The target is a DUF1905 domain-containing protein from Micrococcales, possibly represented here by a single domain. Its site combines strands with neighbouring loops and helices, and presents many polar and charged side chains.

Target sequence: MSVTFTTALDTAPGAIGITVPEDAMAQLGPAKRYPVIVTIAGYTYRNSVSWYKGAFRIAFSSEHEKASGVTRGDEVEVTLEIDDAPRVVEIPDALREQLTAAGVLEKFLALSYSKQRSFVDPWVAAKTDATREKNLAKMVEAAS

The starting design is a three-helix minibinder of 79 residues: GFSEAELKLIADLRAAAKEIWNEVRYEYDNPDEVAEAFAALFFELAEKRGETDEKKIDKVFFAFLREFRRAQREEEAAQ

Predicted complex (target, then binder):
């Protein structure tokens, strides 16, 4: 399901991006936050629409502004599509093998998405095998 | 630069803002979605605390977002 609307990008300092009209939000549903795929000027990115500061809003970073070629103050057509794809933590093959060898892979995968990421992201970012080994030990303990 | 009032607000809200950041920082793999979730919860917090100076609260929001993103990048680089 998708919805399309035209808006002028917010120019005020501190503005976070795209204001979504109430009639467009009504087409998405009654919730105060939705994960969405945003299309603007042929450029597509993932974000969420959320209620805060008196309006529904979607962040539109300077990286997105540059990539899309639109600028604040432009009148633009925006298309939102609900992003209902399941969110799954990508576990590197080496880490998956280590969790399997430790006998905890199934229990680790049963942890919440955010909990899994809290362990996997530091393991991926680690620069030494010693740090990855410490992070693995934490995962084994959490999944035991 | 922050004014004395802005520094006090930062100090008063830091613990709650950090809790919000820790709640959302791993909910999304997309930093824009993390920032959006942080904004939604942070501005709700500010409203509940009776903060009405929008310019001040916006400045504090961006200070926390910048600080917490930097801290996370430094944490990851130290791994």
């Amino acid at each position: 399901m998708s919805v399309t609307f035209t808006t002028a990008l917010d120019t005020a300092p501190g503005a976070i991006g795209i204001t979504v009209p109430e009639d467009a939000m009504a087409q998405l549903g009654p919730a105060k936050r939705y994960p969405v795929i945003v299309t603007i000027a042929g450029y597509t990115y993932r974000n969420s629409v959320s209620w805060y500061k008196g309006a529904f809003r979607i962040a539109f970073s300077s990286e997105h502004e540059k990539a899309s070629g639109v600028t604040r103050g432009d009148e633009v057509e925006v298309t939102l599509e609900i992003d209902d794809a399941p969110r799954v933590v990508e576990i590197p093959d080496a880490l998956r093998e280590q969790l399997t060898a430790a006998g905890v892979l199934e229990k680790f995968l049963a942890l919440s998405y955010s909990k899994q990421r809290s362990f996997v992201d530091p393991w991926v970012a680690a620069k030494t095998d010693a740090t990855r080994e410490k992070n693995l030990a934490k995962m084994v303990e959490a999944a035991s | 630069g922050f004014s004395e009032a802005e520094l006090k607000l930062i100090a008063d809200l830091r613990a709650a803002a950090k809790e919000i950041w820790n709640e959302v920082r791993y909910e999304y793999d997309n930093p824009d979605e993390v920032a959006e979730a942080f904004a939604a919860l942070f501005f709700e917090l500010a409203e509940k605390r009776g903060e009405t100076d929008e310019k001040k609260i916006d400045k504090v929001f961006f200070a926390f977002l910048r600080e917490f993103r930097r801290a996370q990048r430094e944490e990851e680089a130290a791994q």

All structures and outcomes here are inferred from computed predictions rather than measured.

At the outset, the binder's first helix and following loop lie against target Ser114, Arg117 and Arg33. Its second helix crosses the target strand carrying Asn47, Ser48 and Tyr52, while its third reaches target Lys53.

D32E leaves predicted affinity about as it is. In the second helix, binder Asp32 hydrogen-bonds to target His64. The longer glutamate instead rests on target Ser61, close to the like charge of target Glu63, so gains and losses may cancel. The starting design is retained.

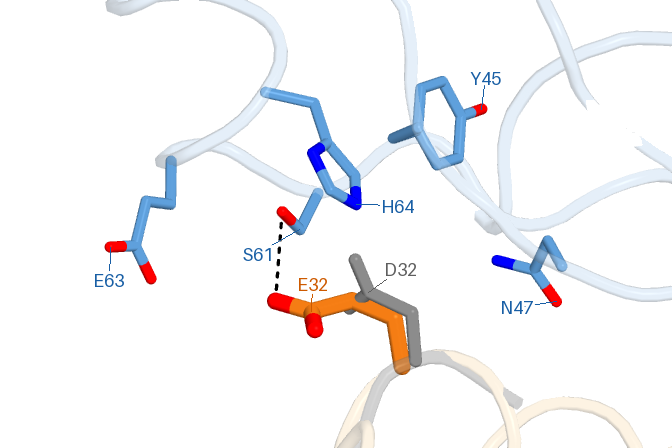
D32E, with the old side chain in gray, the new in orange, and target residues including Ser61, Glu63 and His64 in blue. Here and below, any dashes link polar atoms that lie close in one sampled model; the text counts only contacts that most of the models share.

E33D gives a worse binder in the prediction. Binder Glu33, also in the second helix, touches target Asn47, hydrogen-bonds to target Ser48 and forms a salt bridge with target Arg87. Aspartate is one methylene shorter and may fall short of these partners in this arrangement, although the variant cannot be placed reliably enough to tell. The change is set aside.

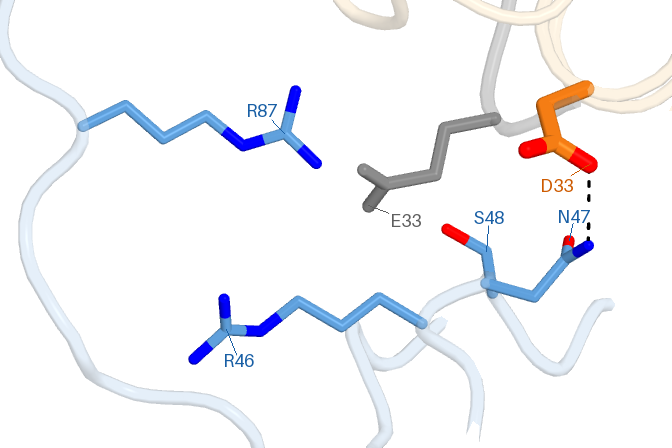
E33D beside target Asn47, Ser48 and Arg87.

Against the starting design, Y28F is predicted to lose on binding. Tyr28, in the loop after the binder's first helix, hydrogen-bonds to target Arg33, leans on target Arg87 and has a backbone hydrogen bond with target Arg117. Phenylalanine lacks only the hydroxyl, yet leaves the binder's position uncertain, which suggests that this group helps locate the loop. Tyrosine stays.

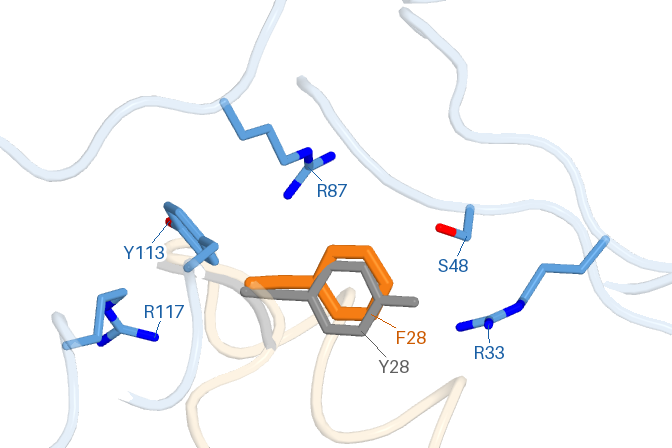
Y28F laid onto the earlier design's pose, with target Arg33, Arg87 and Arg117.

The F43Q variant is expected to bind better and becomes the best design so far. At this second-helix position, both phenylalanine and glutamine lie against target Tyr52 and Lys53, so local contacts do not explain the gain. Elsewhere, binder Glu23 gains a hydrogen bond to target Ser114, and binder Glu27 gains a salt bridge and a backbone hydrogen bond with target Arg87. Binder Tyr28, Asn30 and Asp32 lose contacts with target Arg87, Arg46 and His64, respectively. The benefit may come from this wider resettling.

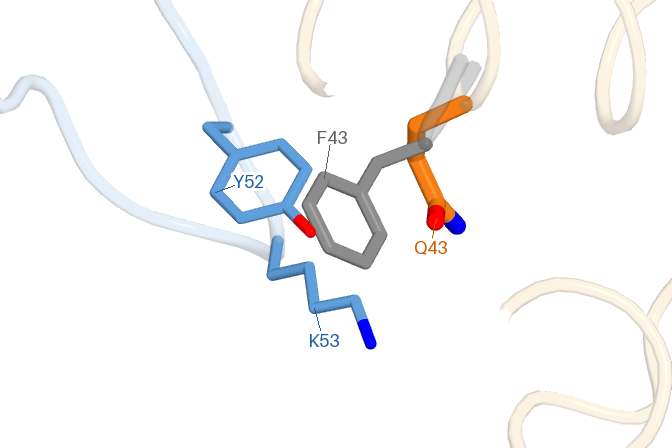
F43Q beside target Tyr52 and Lys53.

Predicted affinity after E33D, now made alongside F43Q, is improved, and the change is carried forward. By this stage binder Glu33 engages only target Asn47. Aspartate keeps a hydrogen bond there and adds one to target His64. Binder Tyr28 also settles against target Asn47, and binder Glu23 adds a backbone hydrogen bond with target Ser114, while binder Glu27 and Gln43 part from target Ser114 and Lys53, respectively. The same shortening that hurt earlier plausibly helps because the carboxylate now has different partners to reach.

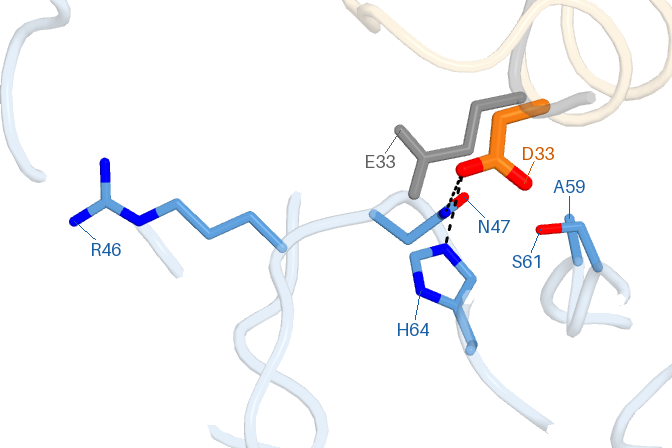
E33D with target Asn47, Ser61 and His64.

What Y28F does to this binder is to lower its predicted affinity sharply. Binder Tyr28 now rests on target Asn47 and hydrogen-bonds to target Ser48. Without the hydroxyl, no dependable arrangement emerges. Losses in both settings argue that an aromatic ring alone is insufficient here, and tyrosine is retained.

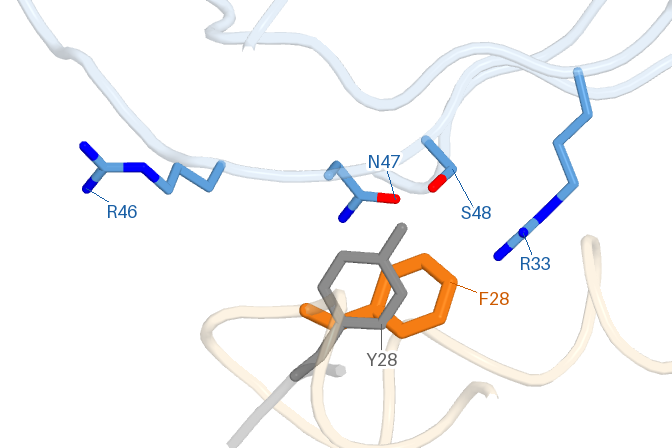
Y28F with target Arg33, Asn47 and Ser48.

D33I greatly weakens modelled affinity. Isoleucine puts a branched hydrocarbon where binder Asp33 hydrogen-bonds to target Asn47 and His64, and the binder's placement becomes unreliable. The likely cost is that these polar groups face a side chain unable to bond with them. Aspartate stays.

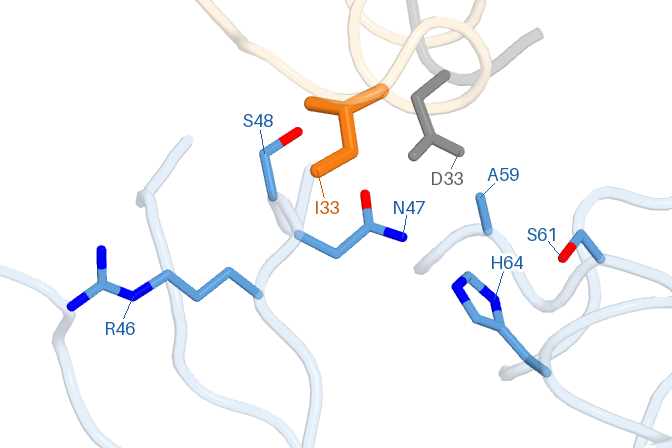
D33I among target Asn47, Ser61 and His64.

E27D yields a far worse predicted binder. At the end of the first helix, binder Glu27 now forms a salt bridge with target Arg33 and a backbone hydrogen bond with target Arg87. Aspartate preserves the charge but has less reach and is less favorable in a helix. Either could matter, though the variant has no trustworthy structure to distinguish them. It is discarded.

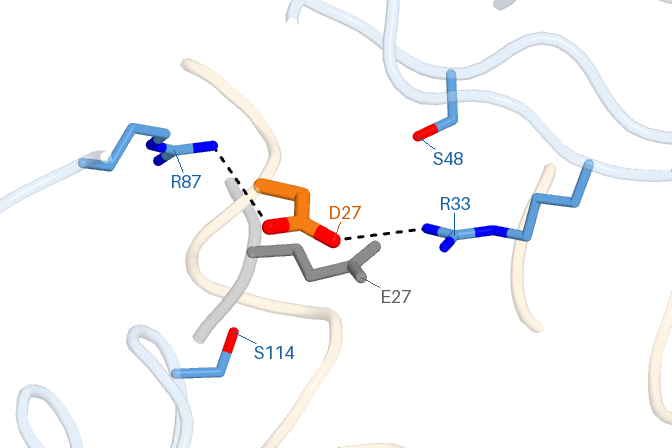
E27D near target Arg33 and Arg87.

Against the best design so far, still F43Q+E33D, D58Q is predicted to lose heavily on binding. Asp58, in the binder's third helix, forms a salt bridge with target Lys53. Glutamine is polar but neutral, and with it the complex is poorly defined. The charge pair may therefore help hold this helix on the target.

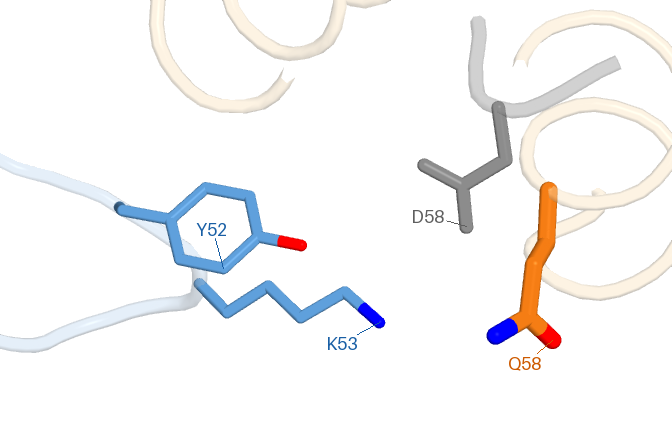
D58Q beside target Tyr52 and Lys53.

The E23Y variant is dropped, with much weaker computed binding. Glu23, in the binder's first helix, has both side-chain and backbone hydrogen bonds with target Ser114. Tyrosine can also hydrogen-bond, but its bulky ring would hold the polar group in a different place. That explanation is tentative, since the variant's position is unresolved.

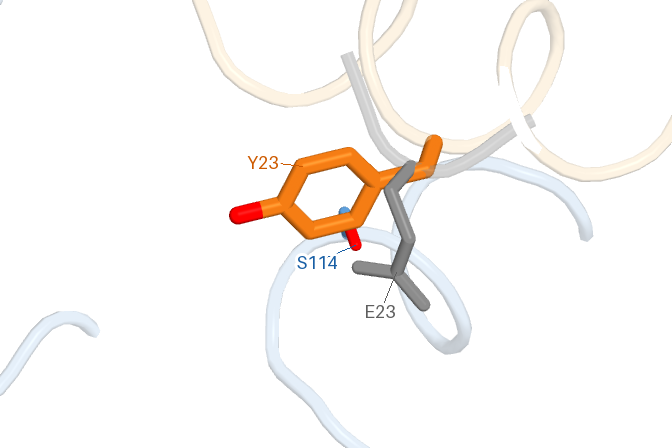
E23Y next to target Ser114.

Expected affinity after E23L is greatly reduced. Leucine suits a helix and is closer to glutamate in size, but its side chain cannot accept a hydrogen bond from target Ser114, and no reliable complex results. Together, the two replacements suggest that binder position 23 benefits from a flexible carboxylate. Glutamate is kept.

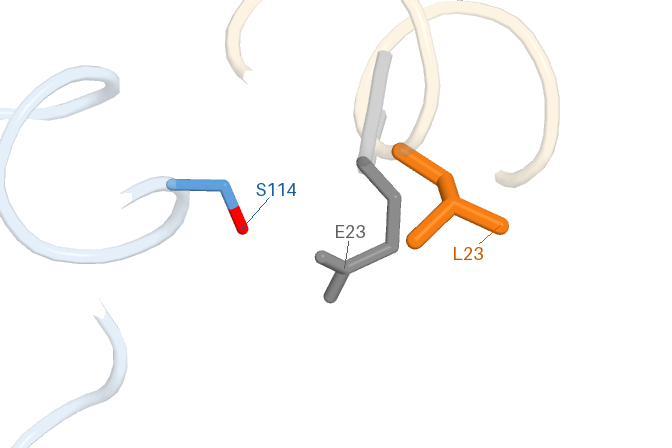
E23L next to target Ser114.

The effect of D29Q is a steep fall in predicted affinity. Asp29, in the loop between the binder's first two helices, forms a salt bridge with target Arg117. Glutamine removes the charge and lengthens the side chain, leaving the binding geometry in doubt. Loss of the ion pair is a plausible cause, and the change is rejected.

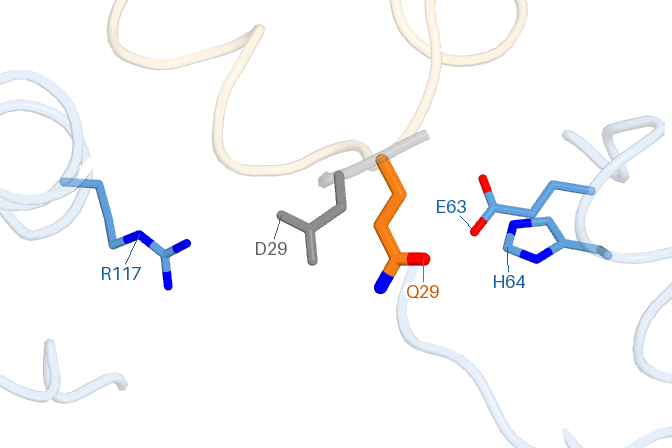
D29Q with target Glu63, His64 and Arg117.

N22M severely weakens computed affinity. At this position in the binder's first helix, asparagine and methionine alike only graze target Ser114, so the contacts do not account for the loss. Asparagine stays, a reminder that a residue on the margin of an interface is not necessarily free to vary.

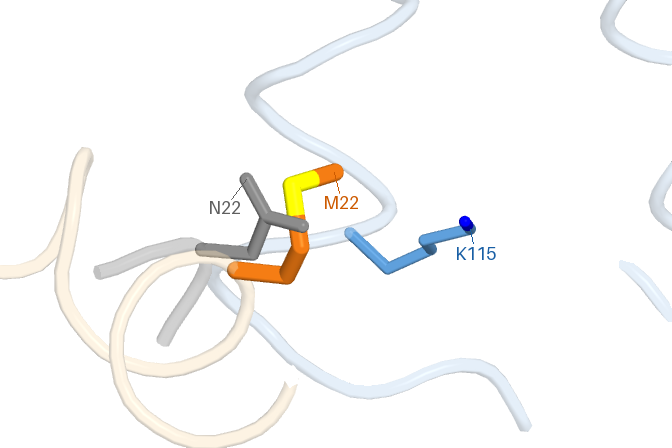
N22M near target Lys115.

D32E, made on F43Q+E33D, gives a better predicted binder and is carried forward. Binder Asp32 now only brushes target Ser61. Glutamate reaches far enough to lie against that residue and hydrogen-bond to both the backbone and side chain of target Ser62, while binder Asp33 gains a bond to target Ser61. In the starting design this change cost a hydrogen bond. Here it has none to surrender and finds new ones, which may explain the different outcome.

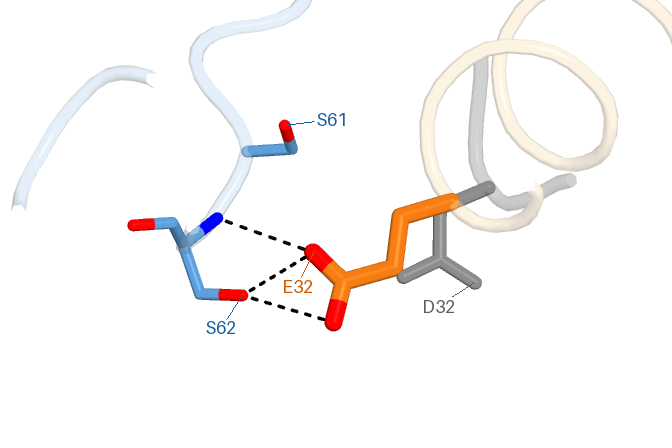
D32E beside target Ser61 and Ser62.

Against the best design so far, D33S is expected to lose on binding by a wide margin. Binder Asp33 hydrogen-bonds to target Ser61 and His64, whereas serine bonds only to target Asn47. Binder Asn30 also loses its bonds to target Ser61 and Glu63. A small neutral hydroxyl apparently cannot sustain the network that the carboxylate supports, and aspartate remains.

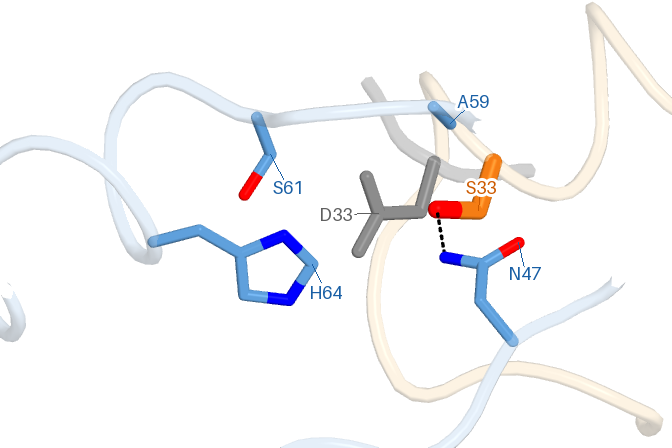
D33S among target Asn47, Ser61 and His64.

The A37N variant is kept, with stronger predicted binding. Ala37, in the binder's second helix, makes no consistent contact with the target. Asparagine extends an amide, able both to donate and to accept hydrogen bonds, to target Arg33 and Asn47. Binder Tyr28 also regains its bond to target Arg33. The gain plausibly comes from engaging polar groups that alanine leaves unused.

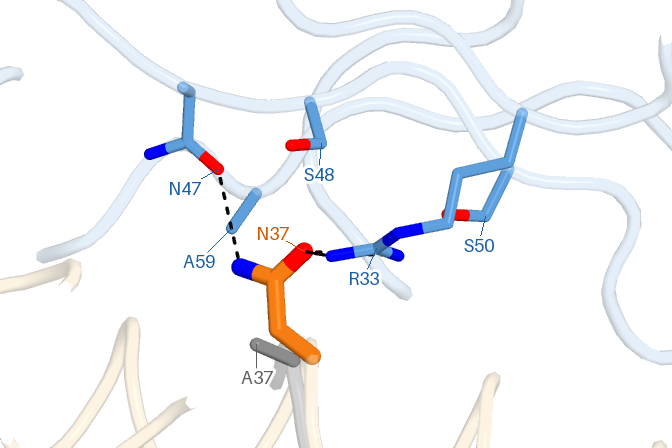
A37N with target Arg33, Asn47 and Ser48.

The best design overall is D32E+E33D+A37N+F43Q, which has a confidently modelled interface and is predicted to bind far better than the start.

Final sequence: GFSEAELKLIADLRAAAKEIWNEVRYEYDNPEDVAENFAALFQELAEKRGETDEKKIDKVFFAFLREFRRAQREEEAAQ

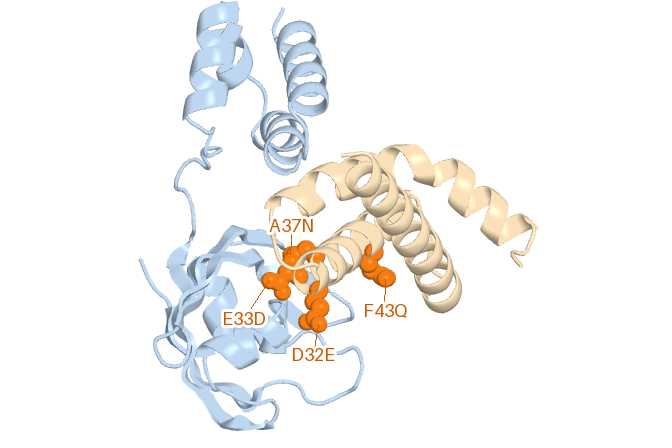
The whole final complex, with the target pale blue, the binder pale orange and the side chains that differ from the start as orange spheres.

For this target, the predictions favor a closely fitted polar network centred on the binder's second helix. Binder Glu32 reaches target Ser62, binder Asp33 bonds with target Asn47, Ser61 and His64, and binder Asn37 links target Arg33 and Asn47. Further along, binder Ala39, Ala40 and Gln43 lie against target Tyr52, with glutamine preferred to phenylalanine at position 43. Ahead of this helix, binder Tyr26 rests on target Ser114, Arg117 and Ser118, though no variant tests it, and binder position 28 favors tyrosine, which bonds to target Arg33 and Ser48.

The predictions also favor keeping the binder's surrounding acids: Glu23 for target Ser114, Asp58 for target Lys53, and binder Glu27 and Asp29, whose salt bridges appear in intermediate designs. They disfavor neutral replacements at binder positions 23, 29, 33 and 58, a shorter acid at 27, loss of the hydroxyl at 28 and methionine at 22. At positions 32 and 33, the preferred length of the acid depends on how the rest of the binder sits, so glutamate and aspartate are worth comparing again whenever the interface shifts.